# Designing a nanobody against a Bacteroidota prolyl isomerase

A lone tryptophan, set in a helix among aromatic neighbours, marks this site on a peptidyl-prolyl cis-trans isomerase from Bacteroidota. The binder is a 122-residue nanobody. Every structure and effect on binding described here is computed, not measured.

Target sequence: MADTTASGVRIRVTQKGTGAKPQPGDNIVVHYRGTLLDGTPFDASYDRNEPFTFPVGQGMVIRGWDEGLLQLPKGSKATLYIPSTLAYGPQQRGEVIQPNSILVFDVEVLDITKQPQQQ

Starting nanobody: QVQLQESGGGLVQAGDSLRLSCTTSGSTSRIYATGWFRQAPGEEREFGASITTGGSIDYADSVKGRFTISRDNAKNTVYLQMNSLKAEDTAVYYCAAQDKNPLYGPGFYLYWGQGTQVTVSS

In silico complex, binder last:
């Protein structure tokens, strides 16, 4: 059973994490696999053996990632179904992501750390 | 690591033209789009123009028809040709670039130059 955020990200948790959910600004370390709804792959951090680290909730990534990952404590595995309005909307991105594409991400939250004080 | 260096700023008269250059270095294959932003004293930074590696161009309404963005791939340089300059165009002009990684949001500029001052006297 999946939960849906207020803006429409559908989250299907496949492994429940523990502890607190990240707060906006926390650094989150995530492995992921991204596909179109039909399964066509466009990216995977696993293939590079290099997880992606970023400050969550700050508008650095597509909105669907920020909204979905804010719900996932450390150790979570989940599938995020991101409507195009929370991704690239009518814009094509690269060769694979066509206008108005729904994006599907399998994500694994490896770590959550507080961001250093403003510098 | 992508680095951006602006040049070509200076003091000009209203009605003059000026050409800004943004030279990129480092991991330039990571760049999806390059753009120009500007920031007048006490104001928020605002979008001016952008060009993608595929050649798609966008302009803010405030500069459309007066500014032209272009790219020379052999020199890793993006230009902003500014014509019919007005006092209101006075600002620090920043070159910025978007990364190809699709996780970054649409219109998110990850890489930034230090800026070049353009001053238009009336």
């Amino acid at each position: 059973m999946a939960d849906t955020t207020a803006s429409g990200v559908r989250i299907r948790v496949t492994q429940k994490g523990t502890g607190a959910k990240p707060q906006p600004g926390d650094n989150i370390v995530v492995h992921y696999r991204g596909t179109l709804l039909d399964g066509t792959p466009f990216d995977a951090s696993y293939d590079r053996n290099e997880p992606f680290t970023f400050p969550v909730g700050q508008g650095m990534v597509i909105r669907g990632w920020d909204e979905g990952l804010l719900q996932l404590p450390k150790g979570s595995k989940a599938t995020l179904y991101i409507p195009s309005t929370l991704a690239y909307g009518p814009q094509q991105r690269g060769e694979v992501i066509q206008p108005n594409s729904i994006l599907v991400f399998d994500v694994e939250v490896l770590d959550i750390t507080k961001q250093p004080q403003q510098q | 690591q992508v680095q951006l260096q602006e040049s070509g700023g200076g003091l000009v008269q209203a009605g003059d033209s000026l050409r800004l250059s943004c030279t990129t270095s480092g991991s330039t294959s990571r760049i999806y789009a390059t753009g120009w932003f500007r920031q007048a004293p006490g104001e928020e930074r605002e979008f001016g123009a952008s060009i993608t590696t595929g050649g798609s161009i966008d302009y803010a309404d405030s500069v459309k028809g007066r500014f032209t963005i272009s790219r020379d791939n052999a020199k890793n340089t993006v230009y902003l040709q500014m014509n019919s300059l007005k006092a209101e165009d006075t600002a620090v002009y920043y070159c910025a670039a978007q990364d190809k990684n699709p996780l970054y949001g649409p219109g998110f500029y990850l890489y930034w130059g230090q800026g070049t001052q353009v001053t238009v006297s009336s």

Numbering runs sequentially along each chain, without an antibody scheme. The nanobody makes contact mainly through its CDR3 loop, with help from CDR1. Each round mutates the parent sequence, meaning the best nanobody so far, which stays in place unless a variant surpasses it.

## Round 1

What do Y32R and G105N do? Binder Y32 in CDR1 rests against target R93, while G105 in CDR3 forms a backbone-to-backbone hydrogen bond with target M60.

Result: The pair scores below the parent sequence and has no reliable pose. Charge repulsion at 32 or crowding at 105 could be responsible.

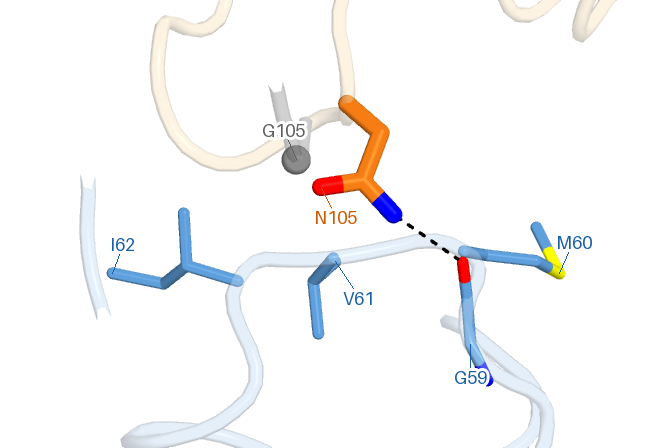
G105N beside target G59, M60, V61 and I62, with the old side chain gray, the new one orange and target residues blue. Dashes in these pictures mark polar contacts in a single prediction; the text counts only contacts that most of the models share.

## Round 2

How does P102R fare? This CDR3 proline lies against target F42 and Y88, and its backbone hydrogen-bonds to Y88.

Result: The variant is predicted to bind worse, and its placement is uncertain. A long, charged side chain probably suits this aromatic surface less than a compact ring does.

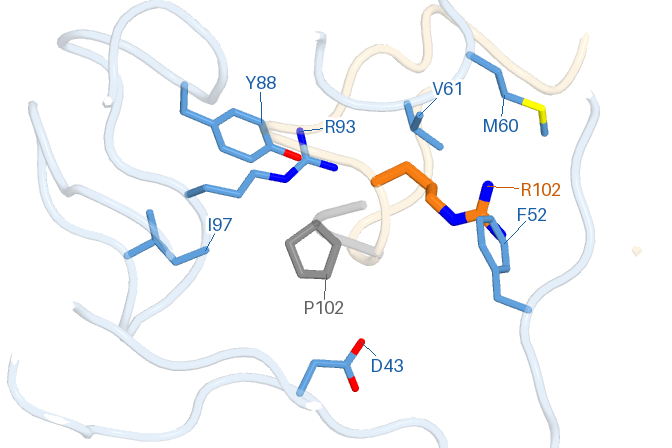
P102R laid onto the parent's pose, near target D43, F52, Y88 and R93.

## Round 3

What follows from D99N with P106N? In CDR3, D99 has a backbone hydrogen bond with target R93, and P106 sits against target Y88.

Result: The variant ranks lower, with no dependable pose. Losing either a negative charge near R93 or proline's rigidity might explain it.

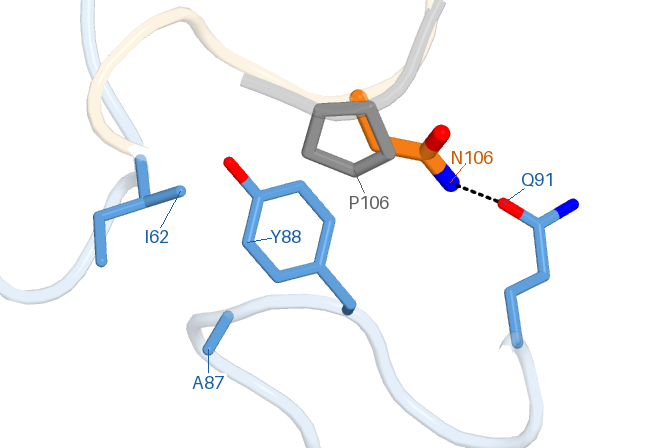
P106N near target I62, A87, Y88 and Q91.

## Round 4

What happens with Y32K alone, replacing the CDR1 ring that contacts target R93?

Result: It underperforms in silico and cannot be placed with confidence. An aromatic face can lie against arginine's positive charge, a pairing that lysine presumably cannot replace.

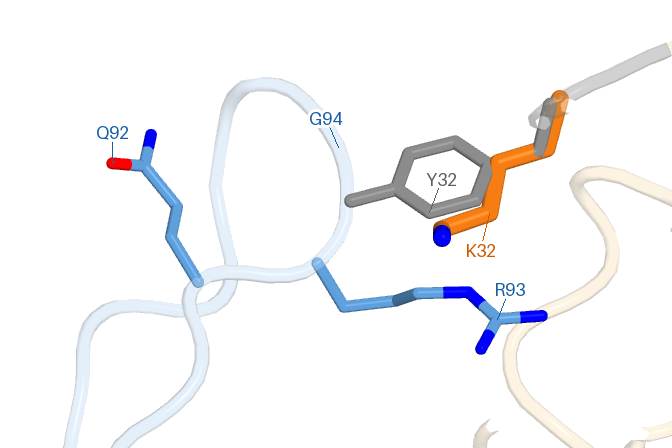
Y32K beside target Q92, R93 and G94.

## Round 5

How do P102V and G105Q fare together? P102 contacts target F42 and Y88, and G105 pairs with the backbone of target M60.

Result: They score below the parent sequence, leaving the pose unresolved. Proline and glycine both have unusual backbone preferences, so either mutation could distort CDR3.

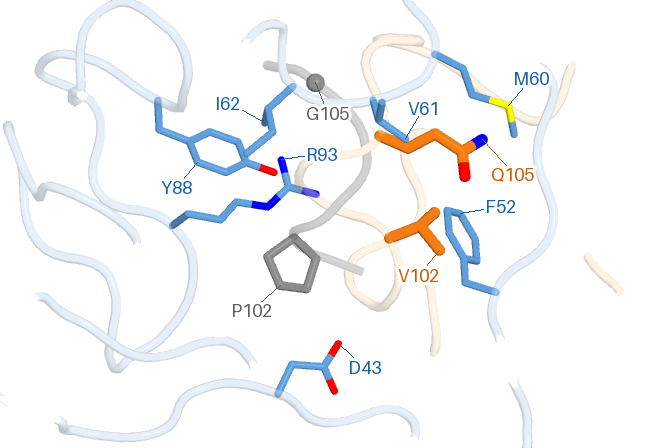
G105Q and P102V laid onto the parent's pose, near target D43, F52, M60 and Y88.

## Round 6

What does Y104V do? This CDR3 tyrosine nestles against target F52 and M60, with a backbone hydrogen bond to target Y88.

Result: Predicted binding is worse, and no trustworthy pose emerges. Valine is hydrophobic but probably lacks the shape to cover both F52 and M60.

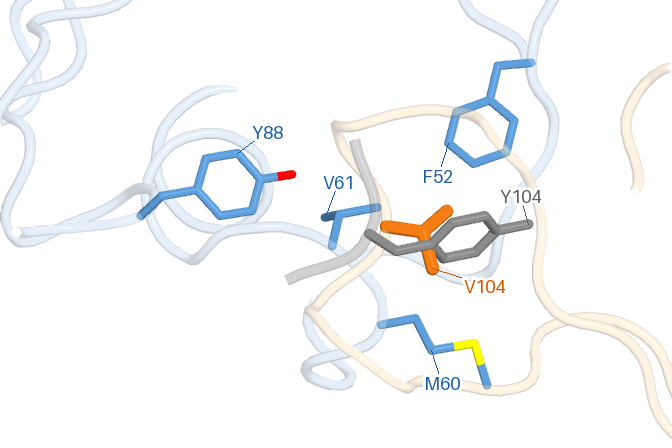
Y104V among target F52, M60, V61 and Y88.

## Round 7

What comes of K100D, a charge reversal at a CDR3 position that only grazes target R93?

Result: K100D ranks higher and joins the parent sequence. Aspartate also just brushes R93, so the contacts do not explain the gain. Electrostatics might, since opposite charges attract without close packing.

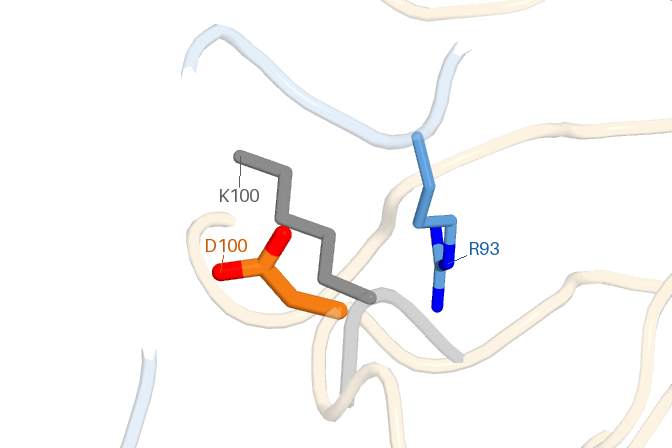
K100D beside target R93.

## Round 8

What happens with L103V and G105A in CDR3? L103 sits among target Y32, F52, W65 and F105 and pairs its backbone with that of target I62. G105 hydrogen-bonds to the backbone of target M60.

Result: The pair outperforms the parent sequence in silico, and both mutations carry forward. V103 keeps leucine's partners, while A105 keeps its hydrogen bond and adds packing against target V61. Valine may fit the aromatic pocket better, or alanine's methyl may fill a gap; neither is tested alone.

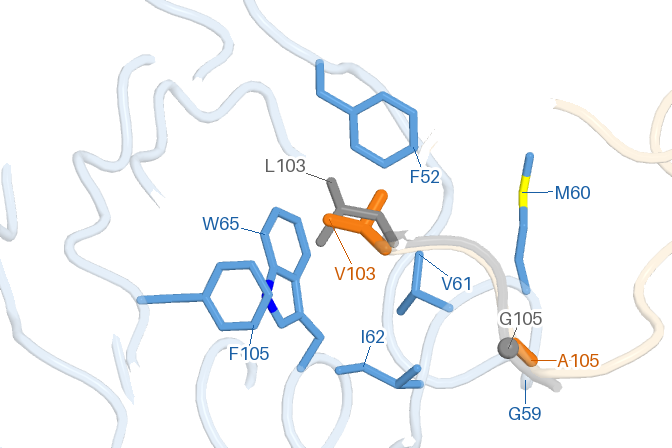
L103V and G105A among target F52, M60, V61, I62, W65 and F105.

## Round 9

How does P102R fare in the updated loop? P102 now contacts target F42, D43 and I97 and retains its backbone hydrogen bond to target Y88.

Result: It is predicted to bind far worse. R102 keeps that bond but loses the packing, the pose shifts, and binder N101 loses a hydrogen bond to target Y32. Proline seems to help seat the whole loop.

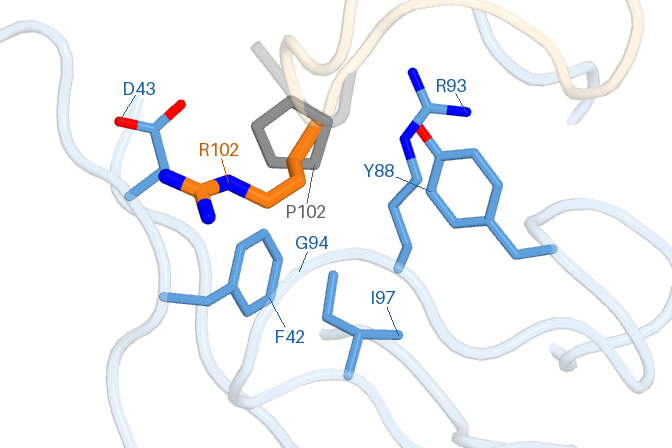
P102R among target F42, D43, Y88, R93 and I97.

## Round 10

What do D100W and Y104T do? D100 lightly touches target R93, while Y104 lies against target F52 and M60 and hydrogen-bonds through its backbone to Y88.

Result: The variant scores far below the parent sequence, without a credible pose. It gives up both the charge from round 7 and the ring tested in round 6, and either loss could contribute.

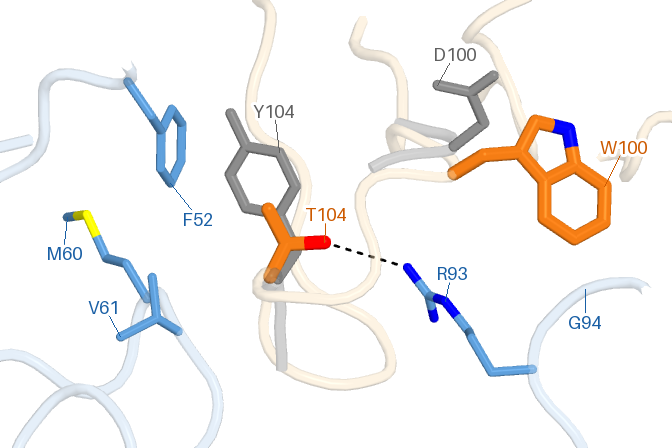
Y104T and D100W near target F52, M60, V61 and R93.

## Round 11

What follows from Q98L with F108I? In CDR3, Q98 skims target R93 and F108 rests on target M60.

Result: This combination ranks much lower. L98 still skims R93, and I108 only brushes target G59 and M60. Binder R30 gains a salt bridge to target D43, but binder Y32 loses its packing against R93. The lost packing apparently outweighs the new bridge, though the two mutations cannot be separated.

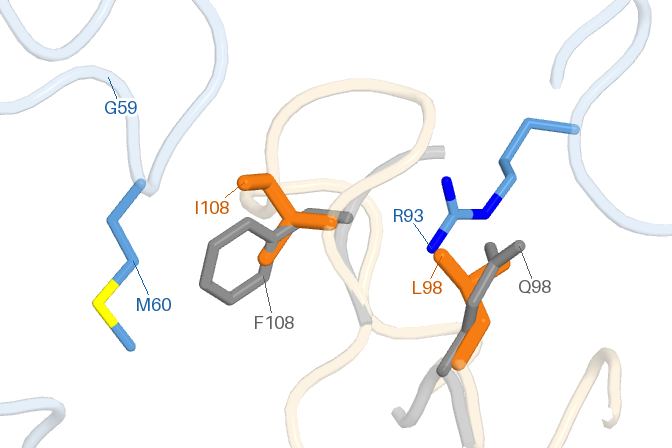
F108I and Q98L near target G59, M60 and R93.

## Round 12

How do Y32R and Y104W fare? Binder Y32 leans on target R93, and Y104 covers target F52 and M60, with its backbone bonded to Y88.

Result: Together they underperform in silico by a wide margin. W104 keeps tyrosine's contacts and adds target V61. R32 still packs against R93 but brings like charges close together. Repulsion is a plausible cause, although tryptophan's bulk may also matter.

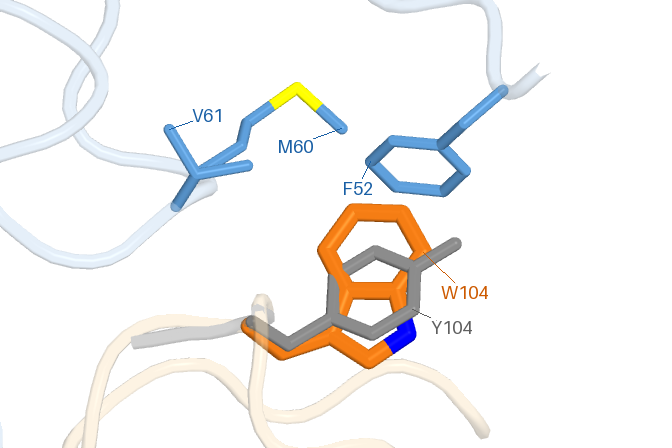
Y104W beside target F52, M60 and V61.

## Round 13

What happens when Y32V and P106V replace the binder rings that meet target R93 and Y88, respectively?

Result: The variant is predicted to bind worse. V106 still lies against Y88, but V32 has no consistent contact with the target. Valine may be too short to reach R93, and losing proline could also loosen CDR3.

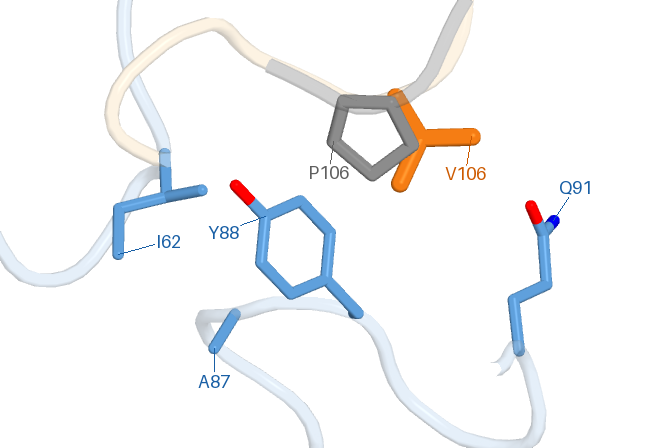
P106V near target I62, A87, Y88 and Q91.

## Round 14

What do Y32I and L110Y do? Binder Y32 contacts target R93, whereas L110 in CDR3 has only a glancing contact with target M60.

Result: The design ranks far lower, and its pose is uncertain. Isoleucine is uncharged, so repulsion cannot explain a loss at 32. The missing aromatic ring could, though L110Y may contribute.

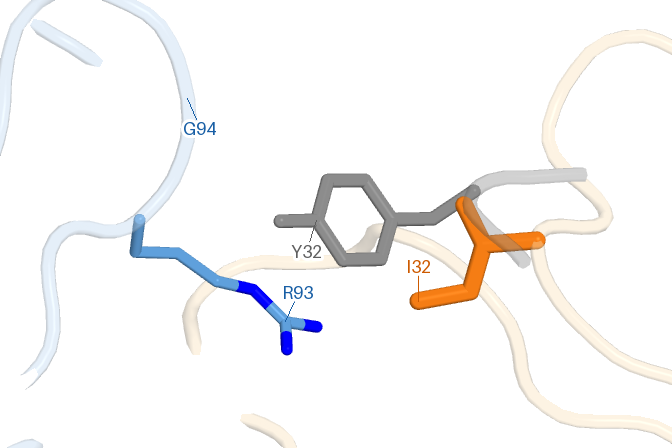
Y32I beside target R93 and G94.

## Round 15

What comes of F108N, which puts a small amide in place of the CDR3 ring lying on target M60?

Result: F108N scores below the parent sequence. N108 hydrogen-bonds to the M60 backbone, but the packing is gone. A polar bond that competes with water is probably worth less here than covering methionine's hydrophobic side chain.

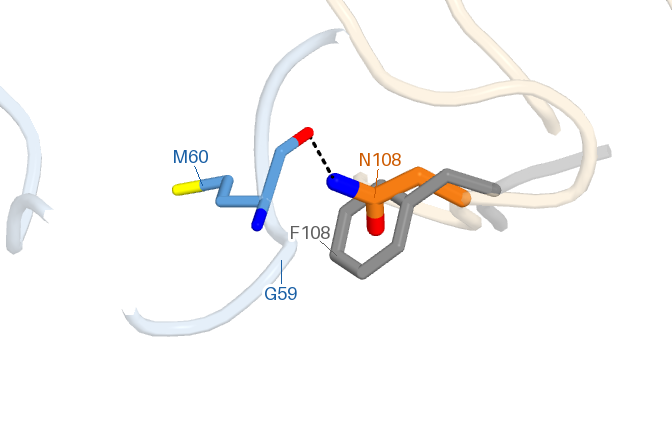
F108N beside target G59 and M60.

## Round 16

How do S56R in CDR2 and G107D in CDR3 fare, when neither original residue consistently touches the target?

Result: The pair is predicted to bind better and enters the parent sequence. R56 grazes target Q91 and Q92, D107 has no stable contact, and binder P102 no longer packs against target I97. These contacts do not explain the gain, and neither mutation can be credited alone.

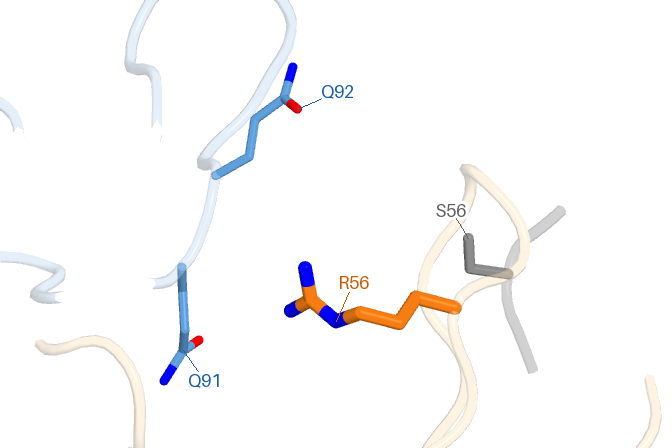
S56R near target Q91 and Q92.

## Round 17

What does P106T do to the CDR3 proline that rests on target Y88?

Result: It underperforms the parent sequence in silico, although T106 still contacts Y88. As may be true with asparagine and valine, the cost probably lies in losing proline's shape and backbone restraint.

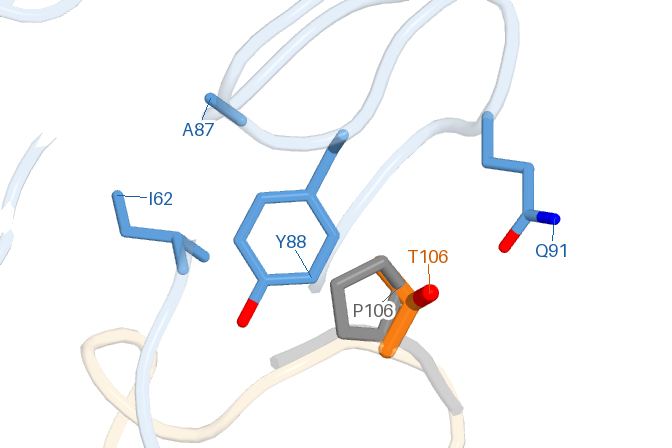
P106T near target I62, A87, Y88 and Q91.

## What the predictions favor

The best design comes from round 16 and carries S56R, K100D, L103V, G105A and G107D. It ranks far higher than the start, with moderate confidence in its predicted interface.

Final nanobody: QVQLQESGGGLVQAGDSLRLSCTTSGSTSRIYATGWFRQAPGEEREFGASITTGGRIDYADSVKGRFTISRDNAKNTVYLQMNSLKAEDTAVYYCAAQDDNPVYAPDFYLYWGQGTQVTVSS

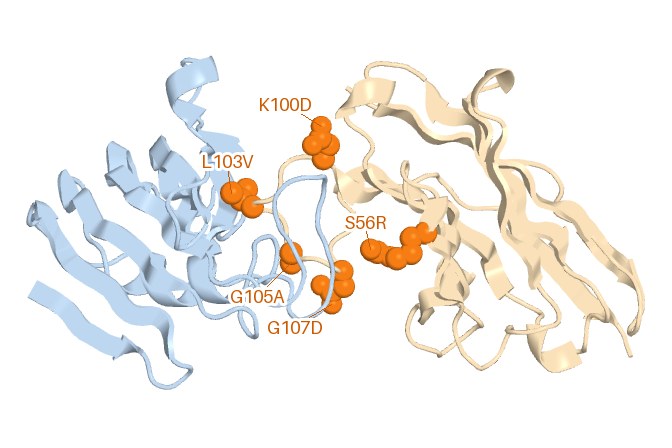
The whole final complex, with the target pale blue, the binder pale orange and side chains that differ from the start as orange spheres.

The predictions favor a CDR3 that places a compact hydrophobic residue, here V103, among target Y32, F52, W65 and F105. Backbone hydrogen bonds to target I62, M60 and Y88 hold it there. Around it, they favor proline at binder 102 and 106, aromatic rings at 104 and 108 against target M60, and a small residue at 105 beside target V61.

Target R93 appears to want an aromatic ring at binder 32 and acidic neighbours at 99 and 100, both of which end with backbone hydrogen bonds to it. Support for D99, V103, A105, R56 and D107 comes only from paired mutations.

The models argue against lysine or arginine close to R93, against replacing the loop's prolines, and against trading aromatic packing for a small branched side chain or a lone hydrogen bond.